# Substitutions in a minibinder against a DUF1330 protein

The target was a bacterial DUF1330 domain-containing protein.

Target sequence: MEENHQNINKEGLAVLSTFDESTPVFMLNYLNYKEQVSSTGKTGKETYKEYMKAAFPFFQKIEAEIIFKGKPMTTIIGPSEEKLWDEVLIVKYANKNEFFKLMQFKEYPRELRASALSDSRLICCKL

Starting binder sequence: SLGLTEAEQTQLMKDLIEEFNRQAKELRKEQKAIEDAESGGNEVAPARKAEVEAKAEPNGEFFAELMALDSSEFGAN

The two are predicted to dock like this:
Amino acid sequence: MEENHQNINKEGLAVLSTFDESTPVFMLNYLNYKEQVSSTGKTGKETYKEYMKAAFPFFQKIEAEIIFKGKPMTTIIGPSEEKLWDEVLIVKYANKNEFFKLMQFKEYPRELRASALSDSRLICCKL
Amino acid sequence: SLGLTEAEQTQLMKDLIEEFNRQAKELRKEQKAIEDAESGGNEVAPARKAEVEAKAEPNGEFFAELMALDSSEFGAN
């Protein structure tokens, strides 16, 4: 498993920055939780719950909403051994600037989020 | 554990997400209205600010619990 799942992709941010100011942005979270976070002894899922609680005040400073939360069950088309994520979460942001605001909060609990996950993707989509 | 059918589990999860989004959006509007009024030089009544602030904790708990919840926990095996 590559460590780069926690790194911000600068090329991806550059693409996002080219979106029109009014275009809604859909952030697809693909999440695998750690069995245990060694520093606390808690599970990754418990830690992600703590992250969400800590993140809520910042979520309320931007225009976003939950579109989808679900558990991947099986691959219908594609390699049958392709990994399934523990969870898929889709959050809609009113536009790119609402997402950038979230990234810029100095006290946003980034390390807490990263500590919860054994693997992850954050993929930006638009309609 | 609630003994719900698969269809009932799906509907409950959808209902919970919708209710969370509704509460969060309402709270965000109230918070923004206070911020906008104060940045424009208007005073907002302390009781109004306290009312809005008191909603934040339970809404944040709902957010955290919703994201921790697995729909399979609603039904039998």
């Amino acid at each position: 498993m590559e460590e780069n799942h926690q790194n911000i992709n600068k090329e991806g941010l550059a693409v996002l920055s080219t979106f029109d100011e009014s275009t809604p942005v859909f952030m697809l979270n693909y999440l695998n939780y750690k069995e245990q976070v060694s520093s606390t002894g808690k599970t990754g899922k418990e830690t992600y719950k703590e992250y969400m609680k800590a993140a809520f005040p910042f979520f309320q400073k931007i225009e976003a909403e939950i579109i989808f939360k679900g558990k991947p069950m099986t691959t219908i088309i594609g390699p049958s051994e392709e990994k399934l994520w523990d969870e898929v979460l889709i959050v809609k942001y009113a536009n790119k600037n609402e997402f950038f605001k979230l990234m810029q909060f100095k006290e946003y609990p980034r390390e807490l989020r990263a500590s919860a996950l054994s693997d992850s993707r954050l993929i930006c989509c638009k309609l | 554990s609630l003994g719900l059918t698969e269809a009932e589990q799906t509907q409950l999860m959808k209902d919970l997400i919708e209710e969370f989004n509704r509460q969060a959006k309402e709270l965000r509007k109230e918070q923004k209205a206070i911020e906008d009024a104060e940045s424009g030089g208007n005073e907002v009544a302390p009781a109004r600010k306290a009312e809005v602030e008191a909603k934040a904790e339970p809404n944040g708990e709902f957010f955290a619990e919703l994201m921790a919840l697995d729909s399979s926990e609603f039904g039998a095996n």

All structures and effects on binding were computed predictions rather than measurements.

## I17V, F20Y and N21L

Predicted binding was greatly reduced in this candidate. In the starting design, which remained the baseline, binder I17 and F20 on helix 1 lay against target I66, and F20 also met target F56. Binder N21 hydrogen-bonded to the backbone of target I66, which a leucine side chain cannot do. The candidate had no reliable modelled pose, and the substitutions' effects could not be separated.

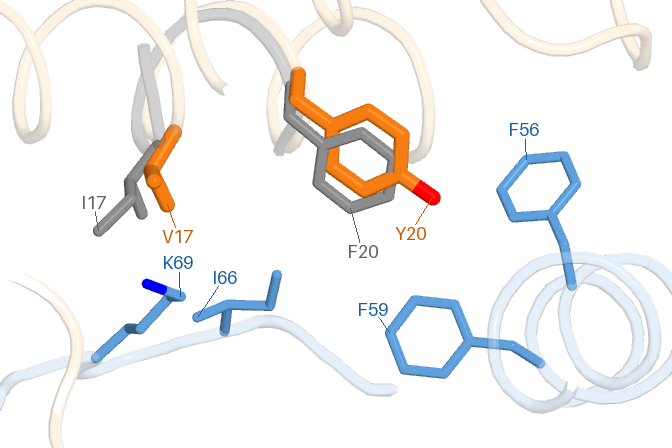
F20Y and I17V are overlaid on the baseline pose near target F56 and I66, with old side chains gray, new ones orange and target residues blue. Throughout, dashed lines are the polar contacts of just the one model drawn; the text counts only contacts that most of the models share.

## Q31N, G60Q and A64E

Predicted affinity fell sharply. Binder Q31 and G60 had only grazed the target, whereas A64 on helix 2 had nestled against target K49 and K53. Glutamate complements lysine in charge, but the larger side chains may have crowded this close approach. No dependable complex emerged to confirm that.

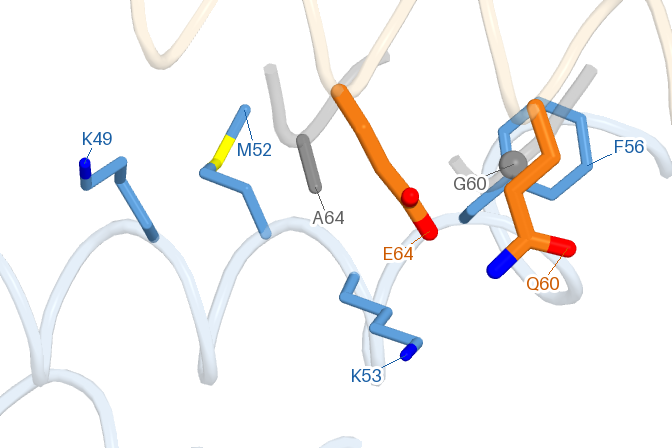
A64E and G60Q are shown with target K49, K53 and F56.

## L27Q and F63L

This pair was predicted to impair binding. Binder Q27 kept leucine's contact with target F56 and added a hydrogen bond to target Q60. On helix 2, binder F63 had reached target M52, F56, F59 and I66, but leucine no longer touched F59 or I66. Poorer filling of this hydrophobic patch probably mattered, although contacts elsewhere shifted too.

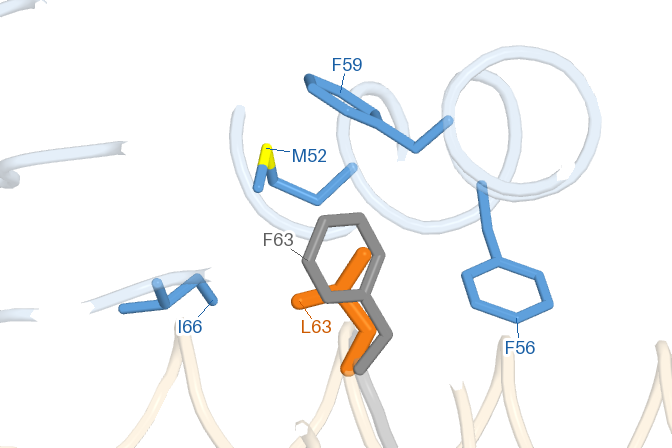
F63L is shown with target M52, F56, F59 and I66.

## M67R

Predicted binding was much weaker with this substitution alone. Binder M67, late in helix 2, had rested against target M52, K69 and L89. The candidate could not be placed reliably, but arginine plausibly brought an unwelcome positive charge beside hydrophobic residues and a lysine.

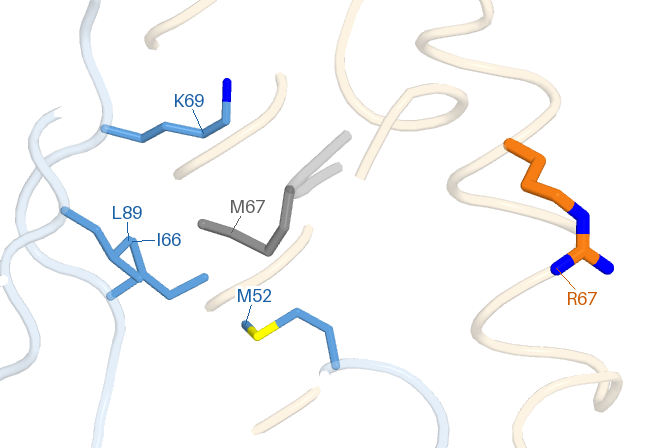
M67R is overlaid on the baseline pose beside target M52, K69 and L89.

## Q31N, E65A and A68G

Predicted affinity decreased steeply, leaving the pose uncertain. Binder E65 had formed a salt bridge with target K49, while binder A68 touched that lysine and hydrogen-bonded through its backbone to target K45. Alanine cannot keep the bridge, and glycine offers less packing and tends to loosen helices. Either effect, or Q31N, could have contributed.

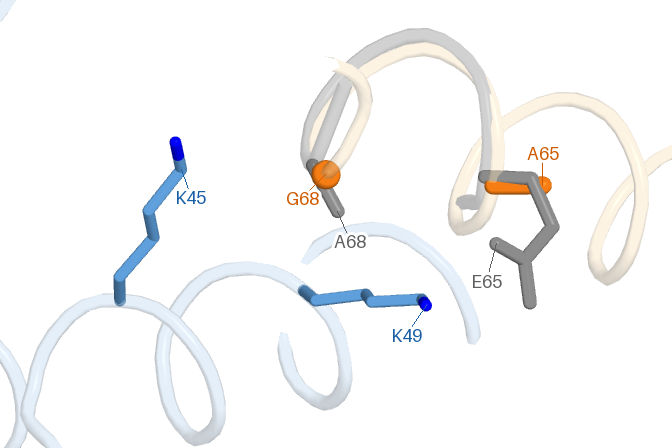
A68G and E65A appear with target K45 and K49.

## K32R

Predicted binding improved, and K32R entered the baseline. Neither lysine nor arginine at this helix 1 position made a persistent target contact in this comparison, so the contacts did not explain the gain.

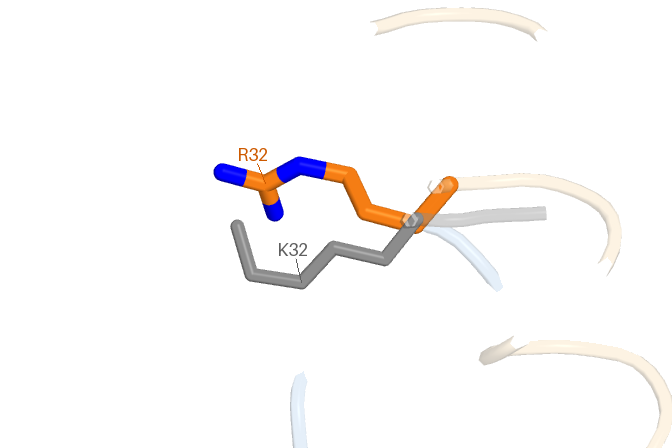
K32R is shown with no target residue near enough to draw.

## F63W

Tryptophan was predicted to impair binding severely, and no credible pose resulted. Binder F63 had fitted among target M52, F56, F59 and I66, where the larger ring may have lacked room. Together with the earlier leucine candidate, this suggested a site sensitive to shape as well as hydrophobicity.

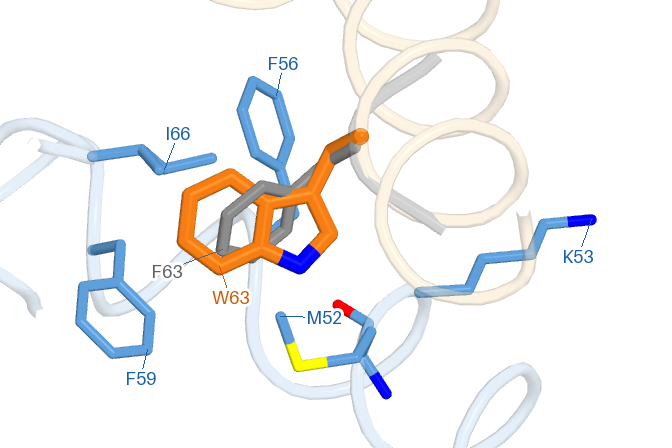
F63W appears among target M52, F56, F59 and I66.

## G60W, M67W and L69D

Predicted affinity fell far below the baseline. Binder G60 had skimmed target K53 and F56, binder M67 had contacted target Y48, M52, K69 and L89, and the backbone of binder loop residue L69 had hydrogen-bonded to target K69. The tryptophans may have been too bulky, but without a trustworthy pose the cause stayed open.

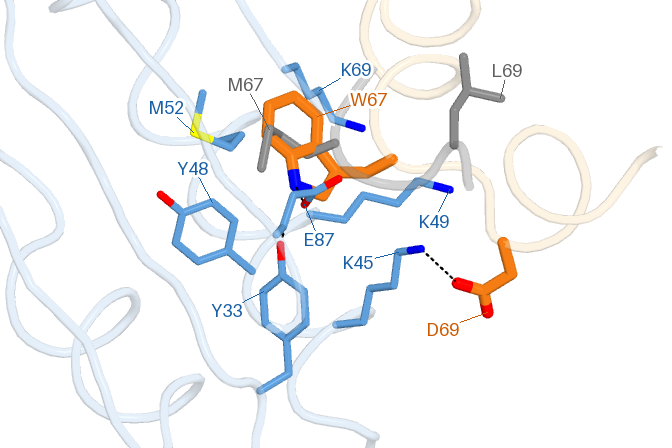
M67W and L69D are shown with target Y48, M52, K69 and their neighbours.

## K25L and R28P

This candidate had far weaker predicted binding and no well-defined pose. Binder K25 had made no lasting contact, but R28 had hydrogen-bonded to the target backbone at Q60, I62 and A64 and paired with target E63. Proline cannot supply those interactions and disrupts helices, making it the likelier cause.

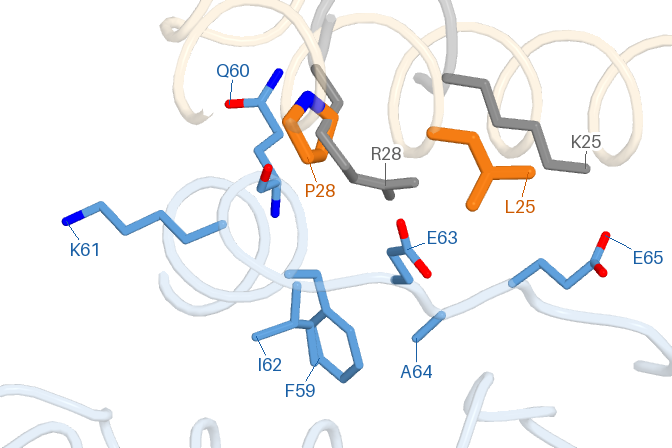
R28P and K25L appear beside target residues F59 through E65.

## E65R and D70F

Predicted binding was markedly reduced. Binder E65 and loop residue D70 had formed salt bridges with target K49 and K45, respectively. Reversing one charge and removing the other probably spoiled the match to these lysines, although the new arrangement could not be modelled reliably.

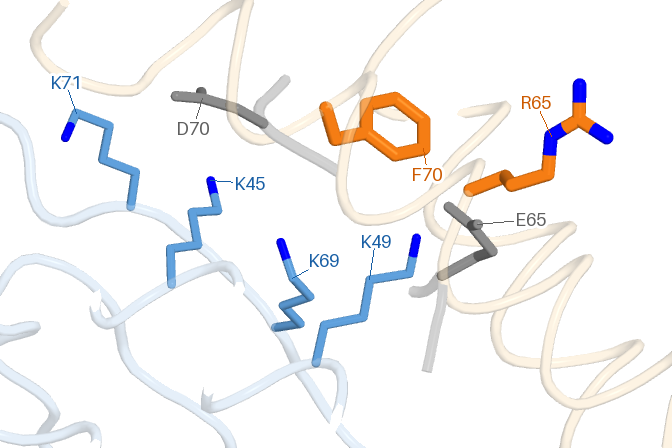
E65R and D70F are overlaid on the baseline pose near target K45 and K49.

## A24T, R28F and E65D

Predicted affinity decreased. Binder T24 touched target F59 but lost alanine's backbone hydrogen bond to target Q60. Binder F28 lay against target K61, I62 and E63 without arginine's polar bonds, and binder Q31 also lost its bond to target Q60. Binder D65 still paired with target K49, while binder R32 gained a bridge to target E98 but approached the like-charged K101. The new contacts apparently could not replace the hydrogen-bond network.

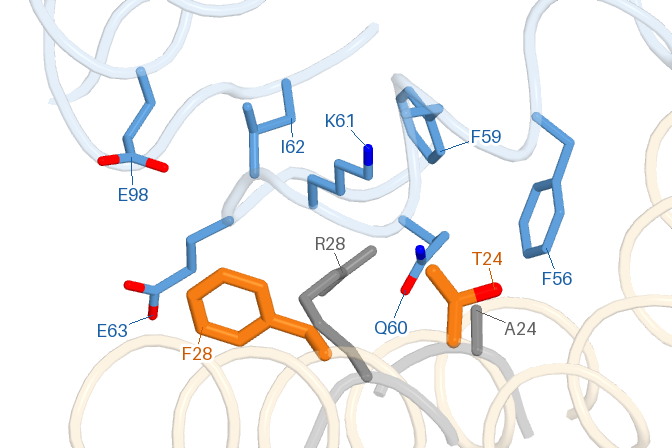
R28F and A24T are shown with target F59, Q60, I62 and E63.

## F20Y, N21F and Q31H

Predicted affinity fell heavily, with no dependable pose. Binder F20 had contacted target F56 and I66, while binder N21 and Q31 had hydrogen-bonded to the target's I66 backbone and Q60, respectively. Like the first candidate, this one added a hydroxyl beside hydrophobic residues and removed the asparagine amide, so either change might have been costly.

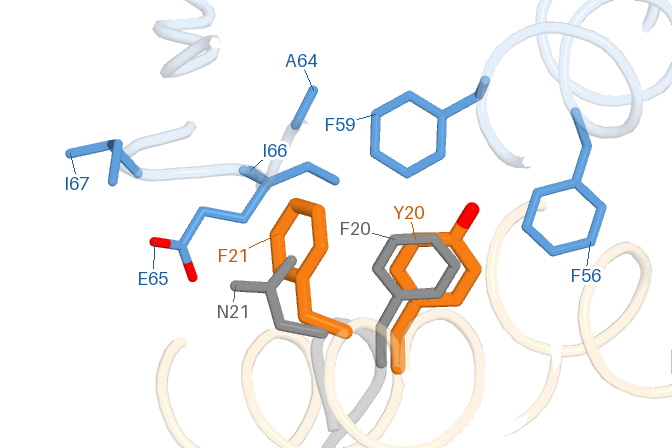
F20Y and N21F are overlaid on the baseline pose near target F56, E65 and I66.

## G41K, E65D and S71T

These substitutions greatly weakened predicted binding and left the complex unresolved. Binder loop residues G41 and S71 had lacked stable target contacts, and D65 had preserved the bridge to target K49 in an earlier candidate. The contacts offered no clear explanation.

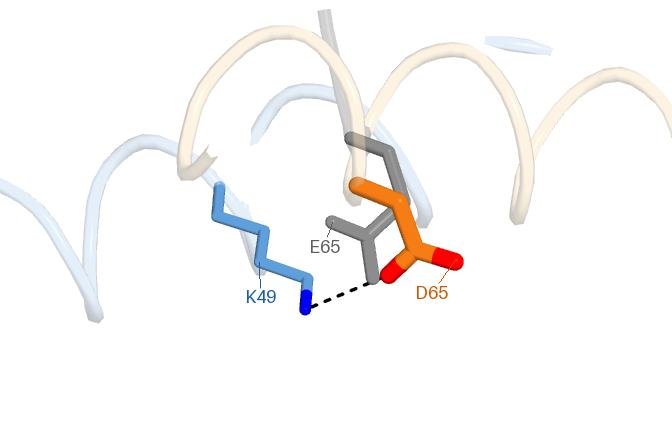
E65D is shown beside target K49.

## E57I and E65D

Predicted affinity rose, and both helix 2 substitutions joined K32R in the baseline. Binder I57 gave up glutamate's salt bridge with target K53, while binder D65 kept the bridge to target K49 but lost the packing against it. These changes did not account for the improvement, though the outcome showed that aspartate could be tolerated here.

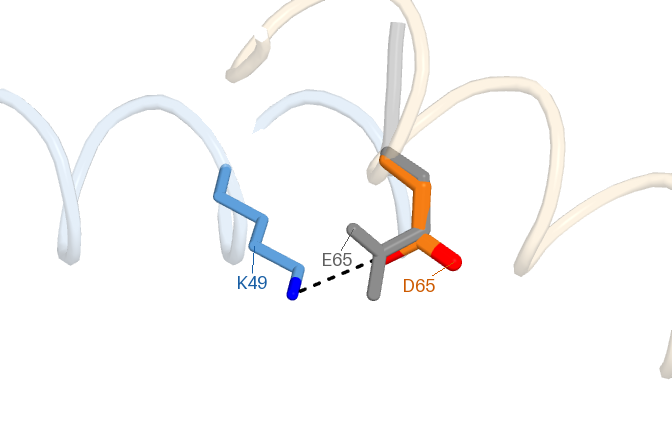
E65D appears with target K49.

## P58A and N59L

Predicted binding was weaker. Binder position 58 made no steady contact as proline or alanine, and L59 touched target F56 as asparagine had. Elsewhere, binder F20 lost contact with target F59, and binder K25 lost its packing and salt bridge with target E65. The helix 2 substitutions may therefore have shifted how helix 1 sat.

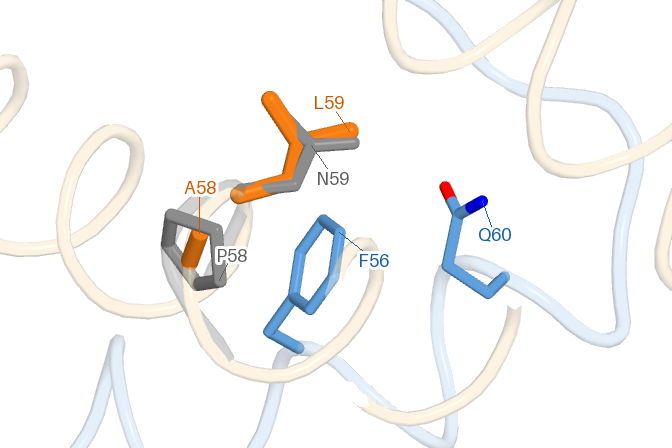
N59L and P58A are shown with target F56 and Q60.

## N59V, E61Q and D70E

Predicted affinity increased, and all three substitutions were carried forward. Binder V59 retained contact with target F56, binder Q61 added a hydrogen bond while still lying against target K53, and binder E70 preserved the bridge to target K45. A nonpolar neighbour for the aromatic ring and the added bond were both plausible benefits, but neither was tested alone.

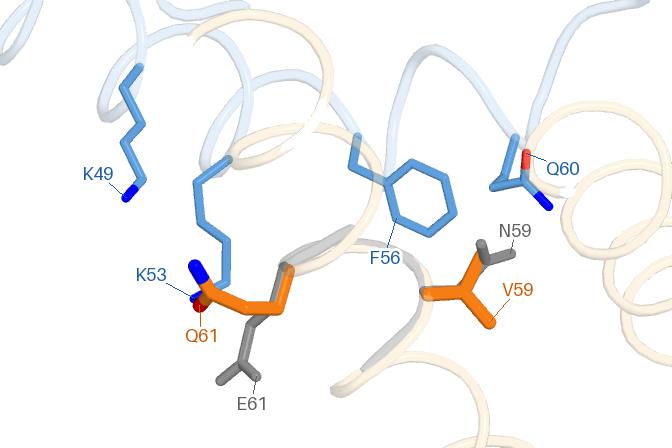
E61Q and N59V appear with target K53 and F56.

## R32K, Q61E and E70D

These reversions reduced predicted binding, so the baseline stood. Binder R32 had by now formed a salt bridge with target E63, which lysine did not maintain, and binder R28 lost its bond to the backbone of target Q60. Binder E61 exchanged a hydrogen bond for a salt bridge with target K53, and binder D70 still paired with target K45. The outcome agreed with the earlier advantage of R32 without isolating it.

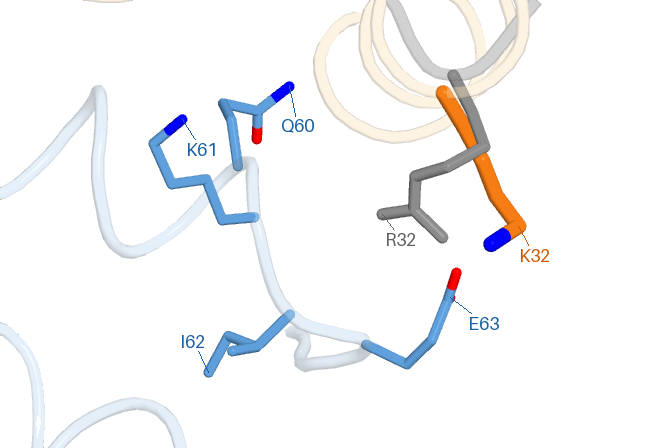
R32K is shown with target Q60, K61, I62 and E63.

## K32R, E57I, N59V, E61Q, E65D and D70E together

The best design carried these six substitutions. Its predicted binding was far stronger than the starting design's, and its interface was modelled with confidence.

Final binder sequence: SLGLTEAEQTQLMKDLIEEFNRQAKELRKEQRAIEDAESGGNEVAPARKAEVEAKAIPVGQFFADLMALESSEFGAN

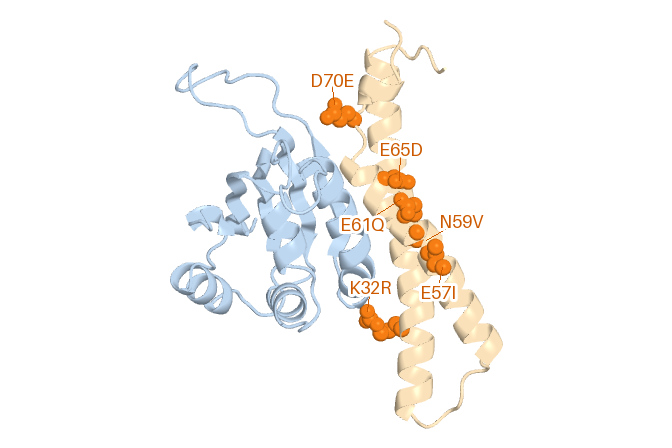
The final complex shows the target in pale blue and the binder in pale orange, with substituted side chains as orange spheres.

## What the predictions favored

The predictions favored closely fitting nonpolar side chains over target M52, F56, F59, I66 and L89, supplied by binder I17, F20, L27, V59, F63 and M67. The clearest evidence concerned F63 and M67, where extra bulk and positive charge, respectively, each sharply reduced predicted binding.

Around this patch, they favored hydrogen bonds from binder N21 and R28 to the target backbone and from binder Q31 to target Q60, with arginine rather than lysine at binder position 32. Target K45, K49 and K53 were matched by acidic binder residues at 70 and 65 and glutamine at 61, while binder positions 24, 60, 64 and 68 stayed small.

Changes to avoid, judging from combined substitutions, included enlarging those small residues at 24, 60 or 64, placing tyrosine at 20, replacing N21 or R28 with nonpolar residues, and removing the acids that faced the target's lysines.